The target is a bacterial gluconate 5-dehydrogenase.

Target sequence: METHFFGPLQLSQAFAPVLARNGGGAILNILSVLSWISMPGVSTYCASKAAEWSLTNGLRNELRAQGTQVVGLHVGYMDTDMVRGVDAAKSAPEDVVRQAFAVLESGGYEVLADEISRQVRQGLSAEPAVYAGS

Starting minibinder: MRGSYVVRNPDGELKPFRKLDFDPDDGDITVYDNDDGNIVIFVDDDGEDRKEKLKKVLTKILSKIDEIDQVIIPFR

Structure prediction before any mutation:
Amino acid sequence: METHFFGPLQLSQAFAPVLARNGGGAILNILSVLSWISMPGVSTYCASKAAEWSLTNGLRNELRAQGTQVVGLHVGYMDTDMVRGVDAAKSAPEDVVRQAFAVLESGGYEVLADEISRQVRQGLSAEPAVYAGS
Amino acid sequence: MRGSYVVRNPDGELKPFRKLDFDPDDGDITVYDNDDGNIVIFVDDDGEDRKEKLKKVLTKILSKIDEIDQVIIPFR
């Protein structure tokens, strides 16, 4: 939790004035499908990514007035047994960056970098929900 | 590291940032890395090729995306 949550928190707080002075900028927080689901053996990591997702949501609201865009970028975690059955080809960094820039340019708030991330995101509203039916 | 981003706190905050030697031809983009998942990318120029340079920098940084928690991009 310390690195994945408190690092981004502290850096965001330190740079908020710099970003404001510049008329706004961008923050890209690297999140996970594990922000939304958990698995045995890595539950502390999952809790940290869930906390970072909550921080991302709070920063987005708090920094909007200064013109700073806050974007959450979700990626699948290929070592999780929960998502192992999905044909999750590894995304090339160029493809991840292309998707991130599309969101940054449109004023969006969320990047779902691969098919696993899109499926888990959709599953948050499913019955049973993806975090409850695994 | 010269002065811009030292997030220093006697109470055990982030690790010190170091400047990466990541200089495209113009040097309009400066990258700081604390080797603990936190990246700051300064973009100092609104030149025509700024976006493409930033994409190259981000591509290199995100090649290790499993080790990155946050990227902050203060534009000028």
């Amino acid at each position: 939790m310390e690195t994945h949550f408190f690092g981004p928190l502290q850096l965001s707080q330190a740079f908020a004035p710099v970003l404001a002075r510049n008329g706004g900028g961008a923050i890209l927080n690297i999140l996970s499908v594990l922000s939304w689901i958990s698995m045995p053996g890595v539950s502390t990591y999952c809790a940290s990514k869930a906390a970072e997702w909550s921080l991302t949501n709070g920063l987005r609201n708090e920094l909007r007035a200064q013109g700073t865009q806050v974007v959450g970028l979700h990626v699948g975690y290929m070592d999780t047994d929960m998502v192992r059955g999905v044909d999750a080809a590894k995304s090339a960094p160029e493809d991840v960056v292309r998707q991130a820039f599309a969101v940054l340019e449109s004023g969006g708030y969320e990047v779902l970098a691969d098919e696993i991330s899109r499926q888990v995101r959709q599953g948050l509203s499913a019955e049973p929900a993806v975090y409850a039916g695994s | 590291m010269r002065g811009s981003y030292v997030v220093r706190n006697p109470d055990g905050e982030l690790k010190p940032f170091r400047k990466l030697d990541f200089d495209p031809d113009d040097g309009d983009i400066t990258v700081y890395d604390n080797d603990d998942g936190n990246i700051v990318i300064f973009v100092d120029d609104d030149g025509e090729d700024r976006k493409e340079k930033l994409k190259k920098v981000l591509t290199k940084i995100l090649s290790k995306i499993d080790e990155i928690d946050q990227v902050i991009i203060p534009f000028r």

All structures and binding outcomes described here were computed, and none was measured in an experiment.

Step 1 applied F42I+K55D+V71R to the starting design. Binder F42 had grazed target F15, K55 had rested against target V97 and F101, and V71 had shared a backbone hydrogen bond with target L28. The variant was a far poorer predicted binder, and the start remained the incumbent. No reliable pose emerged, leaving no contacts to explain the loss, though a new charge in the pairing strand may have contributed.

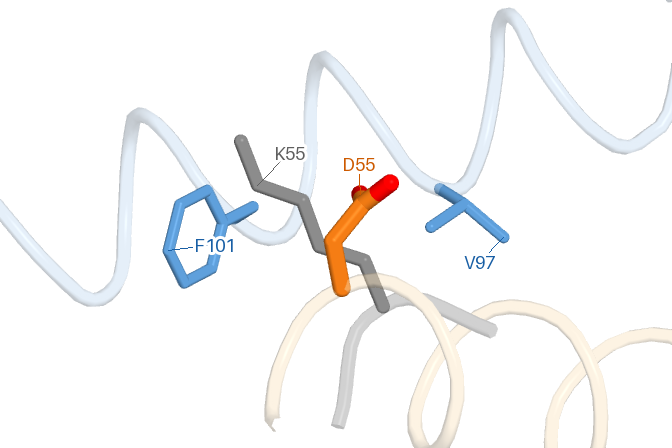
Binder K55D is shown with target V97 and F101, the old side chain in gray, the new one in orange and the target residues in blue. These views use one predicted model apiece and draw its polar contacts as dashes; a bond that most other predictions lack is treated as absent in the text.

Step 2 tried V40M+I73V+F75Q. Binder V40 had contacted target F15, I73 had paired with the backbone of target A26, and F75 had covered target G25 while its backbone hydrogen-bonded to target N22. The set was predicted to impair binding severely and was dropped. M40 added target L11 and V73 kept the pairing, but Q75 only skimmed target N22, G24 and G25. Losing a flat ring over exposed glycine backbone was a plausible cause.

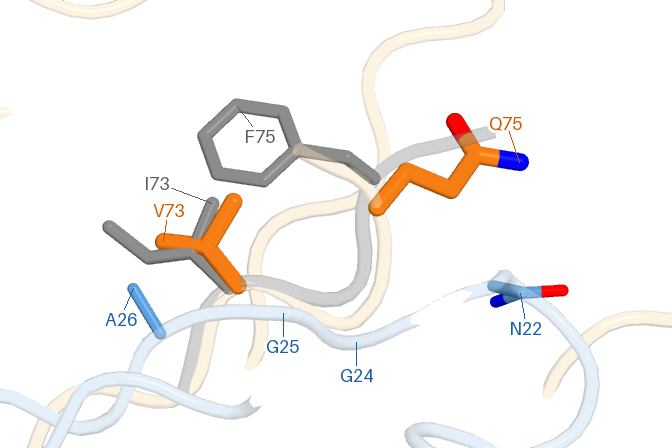
Binder F75Q and I73V appear beside target N22, G24, G25 and A26.

Step 3 introduced S63E+D69N+P74V. Binder S63 had touched target P93, and P74 target L19. Binder D69 had hydrogen-bonded to target H4 and the I30 backbone, and formed a salt bridge with target K49 while lying near the like-charged target E52. This variant outperformed the start in silico and became the incumbent. E63 kept its contact. N69 gave up the salt bridge, escaped the repulsion and added a hydrogen bond to the target T3 backbone, while V74 spread across target V18, L19 and N22. Charge relief and wider hydrophobic coverage could each have helped.

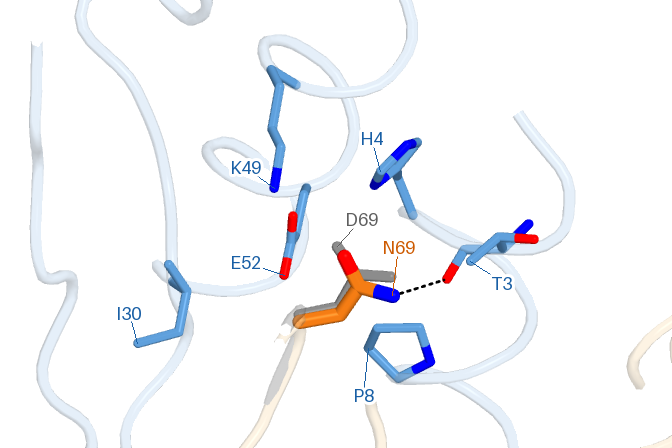
Binder D69N is drawn among target T3, H4, P8, I30, K49 and E52.

Step 4 made F42A+L58V+V74L. Binder F42 had brushed target F15 and V18, L58 had leaned on target V97 and F101, and V74 had met target V18, L19 and N22. The combination was computed to be unfavorable and was discarded. A42 had no stable contact, and L74 exchanged target N22 for F15. V58 kept its partners, but binder K51, K55 and T59 each lost a contact, suggesting a less snugly seated helix.

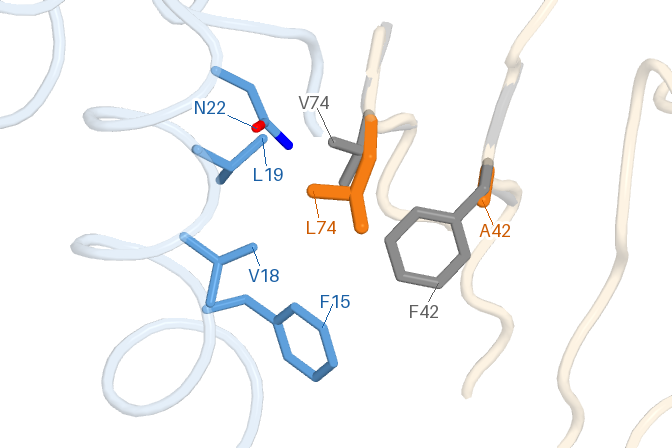
Binder V74L and F42A are shown with target F15, V18, L19 and N22.

Step 5 tested E13Q+V40W+F75L. Binder E13 had just reached target Q10, V40 had sat against target L11 and F15, and F75 against target G25. The variant underperformed the incumbent in silico. Q13 made no lasting contact and L75 came off the glycine. W40 retained its partners, but binder F17 and I72 lost target L11, perhaps crowded out by the bulky indole.

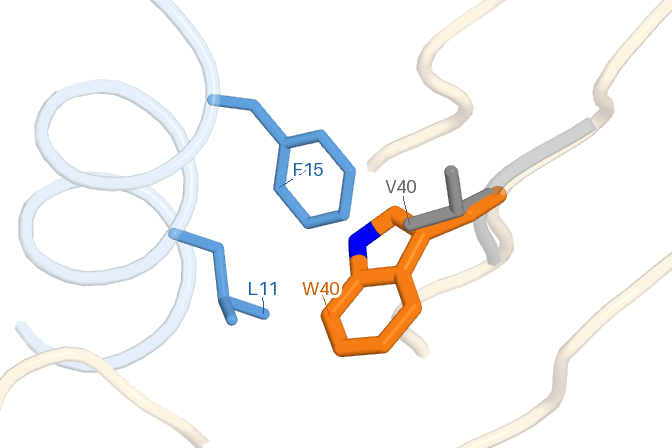
Binder V40W appears with target L11 and F15.

Step 6 brought G3H+K51E+T59I. Binder G3 had no regular partner, K51 had contacted target F101 and formed a salt bridge with target E105, and T59 had touched target P93 and E94. Predicted binding was essentially unchanged, so the incumbent stayed. H3 remained unengaged, E51 put a like charge near target E105, and I59 added target V97. The effects may have been small or may have cancelled.

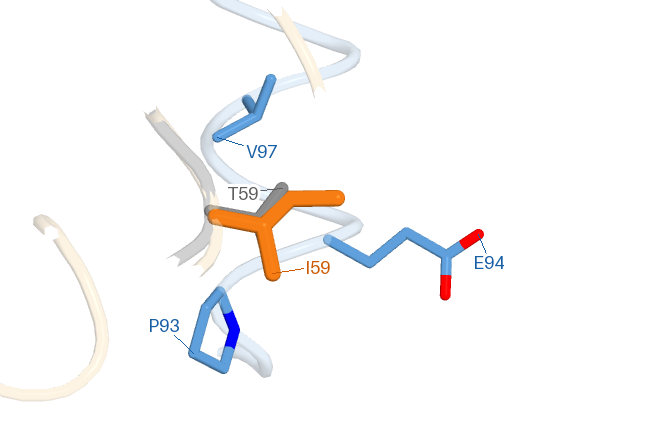
Binder T59I is shown beside target P93, E94 and V97.

Step 7 combined I65N+I68F+I72V. Binder loop residues I65 and I68 had both rested on target I30, and strand residue I72 on target L11, F15, L19 and I27. The result was a poorer predicted binder and was not kept. N65 disengaged, F68 only grazed target I30, and V72 lost target I27. Thinner hydrophobic packing probably outweighed a new hydrogen bond from binder N69 to target K49.

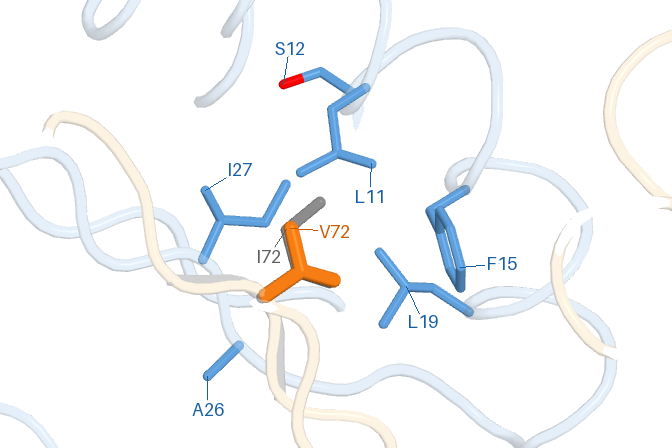
Binder I72V is drawn with target L11, S12, F15, L19, A26 and I27.

Step 8 applied L14F+F42Y+F75L. Binder L14 had contacted target G7, Q10 and L11, F42 had skimmed target F15 and V18, and F75 had covered target G25. These mutations were predicted to impair binding and were dropped. F14 traded target G7 for A14, Y42 stayed marginal, and binder I65 lost target I30. As in step 5, L75 failed to cover the glycine, again hinting that a ring suited that surface.

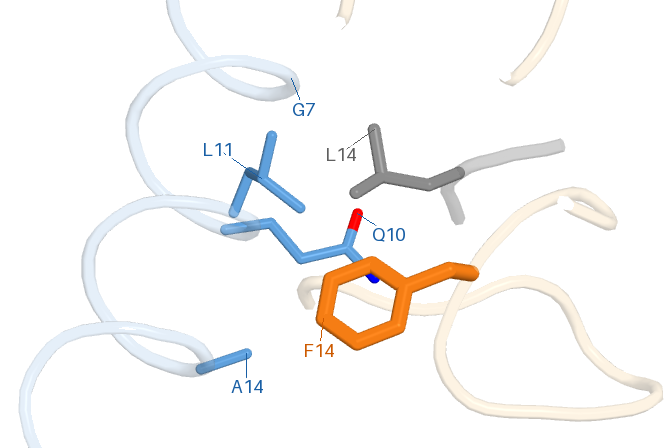
Binder L14F appears among target G7, Q10, L11 and A14.

Step 9 tried P10V+E13R+L54V. Binder P10 had lain against target F6, E13 had brushed target Q10, and L54 had met target F101. The set was computed to be about neutral, and the incumbent was retained. Neither V10 nor R13 held a stable contact, while V54 still reached target F101. The proline contact therefore seemed dispensable, and a shorter side chain adequate at binder position 54.

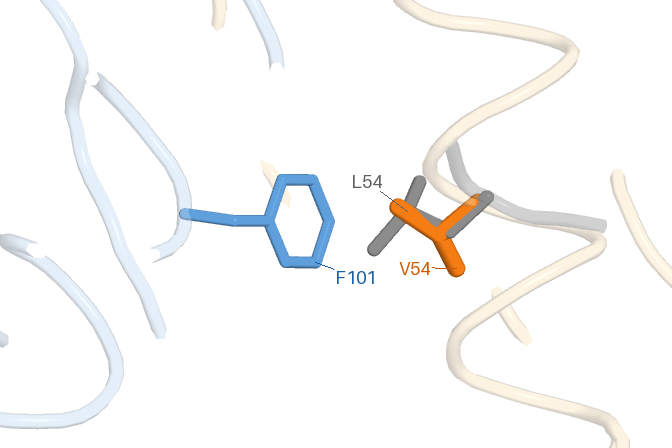
Binder L54V is shown with target F101.

Step 10 made R2Q+K51E+R76S. Binder R2 had been unengaged, K51 had touched target F101 and paired its charge with target E105, and R76 had grazed target N22. The variant roughly matched the incumbent in silico and did not replace it. The termini stayed peripheral, and E51 contacted both partners despite the like charge. Elsewhere, some contacts formed and others lapsed, including binder I65 with target I30. Together with step 6, this suggested that the salt bridge contributed little.

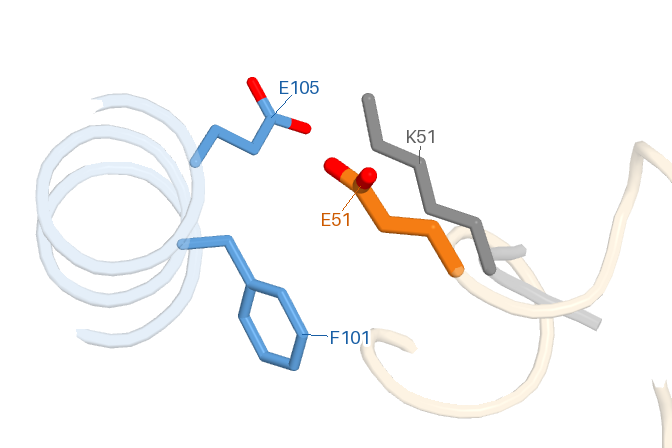
Binder K51E is drawn beside target F101 and E105.

Step 11 introduced D36T+K51W+N69V. Binder D36 had skimmed target T3, K51 had engaged target F101 and E105, and N69 had hydrogen-bonded to target T3, H4 and I30. The design was a poorer predicted binder and was set aside. T36 remained marginal and W51 kept only target F101. V69 preserved the backbone pairing and touched target H4 and P8, but its side chain could form no hydrogen bonds. That loss may have mattered, although binder E67 picked up a bond to target H4.

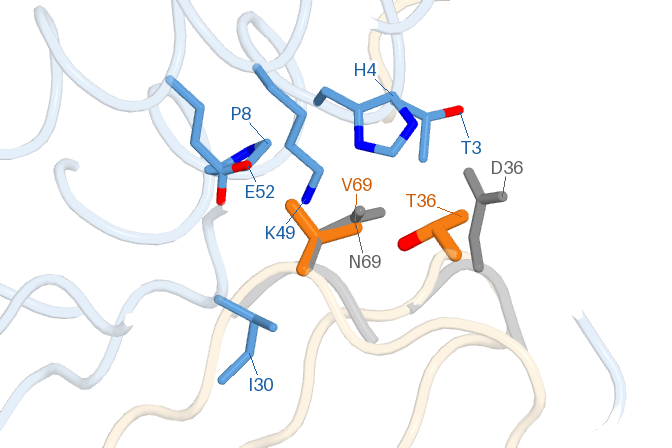
Binder N69V and D36T appear with target T3, H4, P8, I30, K49 and E52.

Step 12 tested I39L+L58Y+Q70E. Binder I39 had just reached target L11, and L58 had contacted target V97 and F101. Binder Q70 had lain against target P8 and I27, hydrogen-bonding to target S12, N29 and the P8 backbone. The change was computed to be unfavorable and was rejected. L39 stayed marginal and Y58 added target L28. E70 kept only the hydrogen bond to target S12, and an acid unable to donate such bonds was probably costly in this partly nonpolar site.

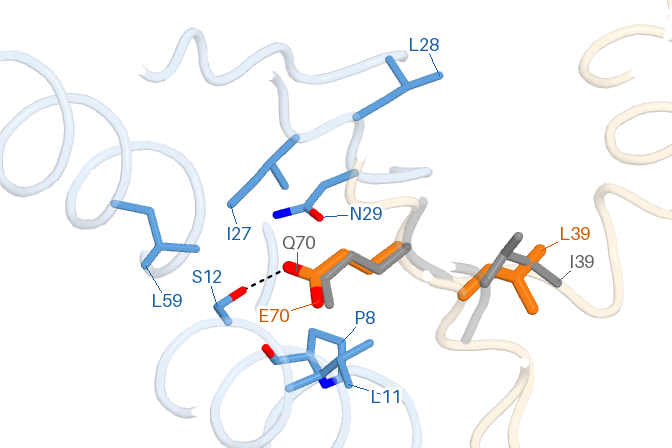
Binder Q70E and I39L are shown among target residues including P8, L11, S12, I27 and N29.

Step 13 combined L14V+T59N+V74A. Binder L14 had met target G7, Q10 and L11, T59 target P93 and E94, and V74 target V18, L19 and N22. The variant underperformed in silico, leaving the incumbent in place. V14 lost steady contact, N59 shifted to target V97, and A74 only brushed target L19. The shortened side chains at binder positions 14 and 74 likely left too much surface uncovered.

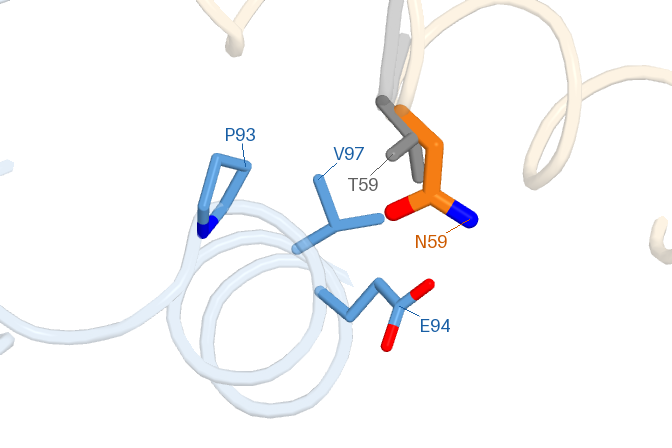
Binder T59N is drawn with target P93, E94 and V97.

Step 14 applied E13I+D36N+Q70L. Binder E13 and D36 had grazed target Q10 and T3 respectively, while Q70 had hydrogen-bonded to target P8, S12 and N29. The set was predicted to improve binding and was carried forward as the incumbent. I13 settled on target A14 and F15, binder L14 also gained target F15, and N36 skimmed target F5. L70 rested on target P8 and L11. Added hydrophobic burial apparently outweighed losing the glutamine's hydrogen bonds and those from binder N69 to target T3 and H4, though no mutation could be credited alone.

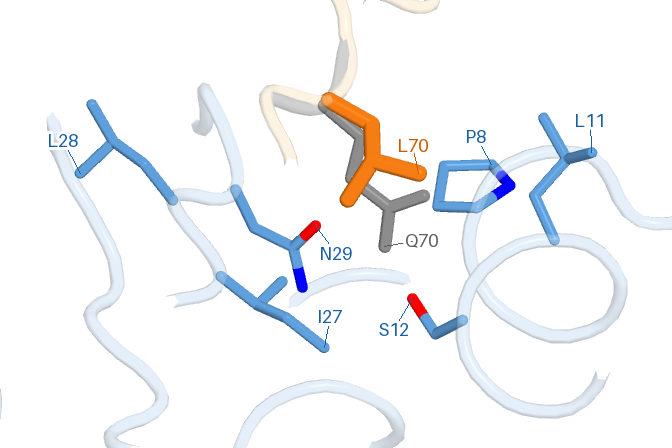
Binder Q70L appears with target P8, L11, S12, I27, L28 and N29.

Step 15 tried F17Y+K55R+V71E. Binder F17 had contacted target L11 and F15, K55 had touched target V97 and F101, and V71 had paired with the target L28 backbone. This was a much poorer predicted binder and was discarded. The pose shifted, with Y17 losing target F15 and R55 keeping its partners. E71 touched target I30 but lost its backbone hydrogen bond, suggesting that a charge here disrupted strand pairing, as it may have in step 1.

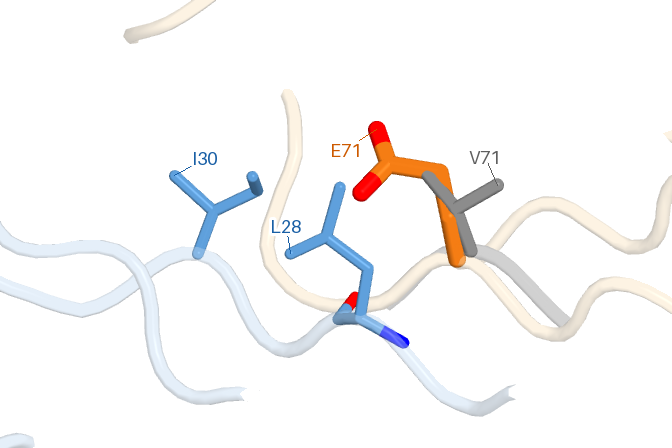
Binder V71E is shown beside target L28 and I30.

Step 16 made K51R+L58M+L70Y. Binder K51 had engaged target F101 and E105, L58 target V97 and F101, and L70 target P8 and L11. The mutations were computed to be unfavorable, so the incumbent stood. R51 and M58 preserved their contacts, and Y70 added target I27 and N29 along with a hydrogen bond to target S12. The contacts did not explain the decline.

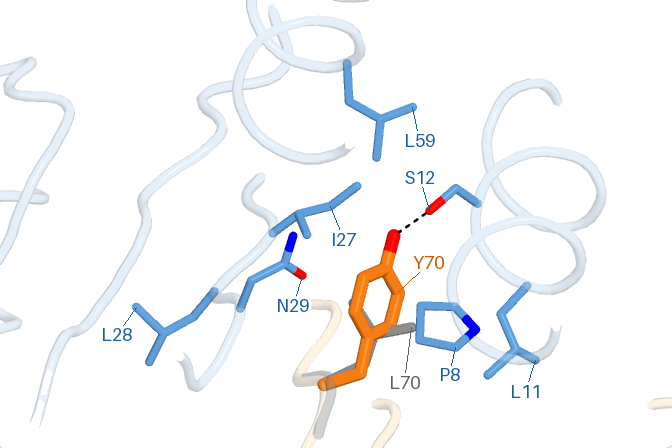
Binder L70Y is drawn among target residues including P8, L11, S12, I27 and N29.

Step 17 tested L14M+I65M+R76Y. Binder L14 had rested on target F15 and I65 on target I30, while R76 had brushed target N22. The variant underperformed the incumbent in silico and was dropped. In a shifted pose, M14 kept its partner, M65 disengaged, and Y76 took up target N22 as binder V74 lost it. The rearrangement may have cost more than the new contacts from binder V7 and P10 returned.

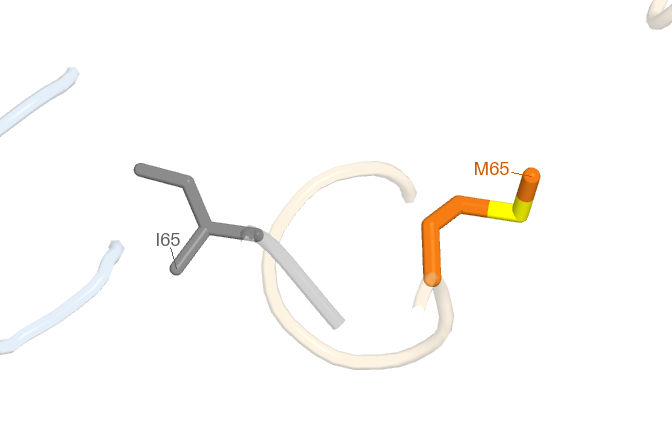
Binder I65M is shown with the old binder laid onto the new pose and no target residue near enough to draw.

The best design was the incumbent from step 14, a better predicted binder than the start, with a confidently modelled interface. It carried S63E+D69N+P74V and E13I+D36N+Q70L.

Final sequence: MRGSYVVRNPDGILKPFRKLDFDPDDGDITVYDNDNGNIVIFVDDDGEDRKEKLKKVLTKILEKIDEINLVIIVFR

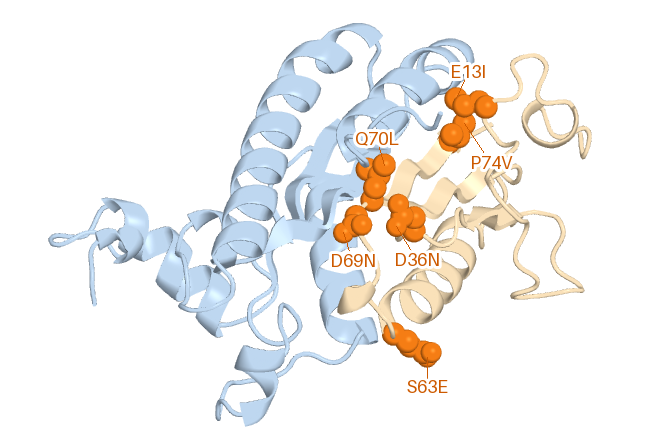
The whole final complex is shown with the target in pale blue, the binder in pale orange and the side chains that differ from the start as orange spheres.

The predictions favored a binder whose backbone at positions 69, 71 and 73 paired with target I30, L28 and A26, flanked by fitted hydrophobic side chains. Since mutations always came in groups, each preference remained an inference. Along that segment, the favored binder residues were a neutral, polar N69, L70 against target P8 and L11, an uncharged V71, I72 against target F15 and L19, a mid-sized V74 across target V18, L19 and N22, and an aromatic F75 over target G25. Binder I13, L14, F17 and V40 gave nonpolar cover to the target helix around F15, while binder I65 and I68 met target I30. The binder helix covered target V97 and F101 through L54, K55 and L58, with leucine preferred at 58 and the salt bridge at 51 apparently optional.

The predictions weighed most heavily against sets that charged binder position 71, both of which also changed K55, and the set that made 75 polar. They also disfavored sets that enlarged binder V40, replaced L14, F42 or I65, shortened I72, put alanine or leucine at 74 or leucine at 75, or placed glutamate or tyrosine at 70.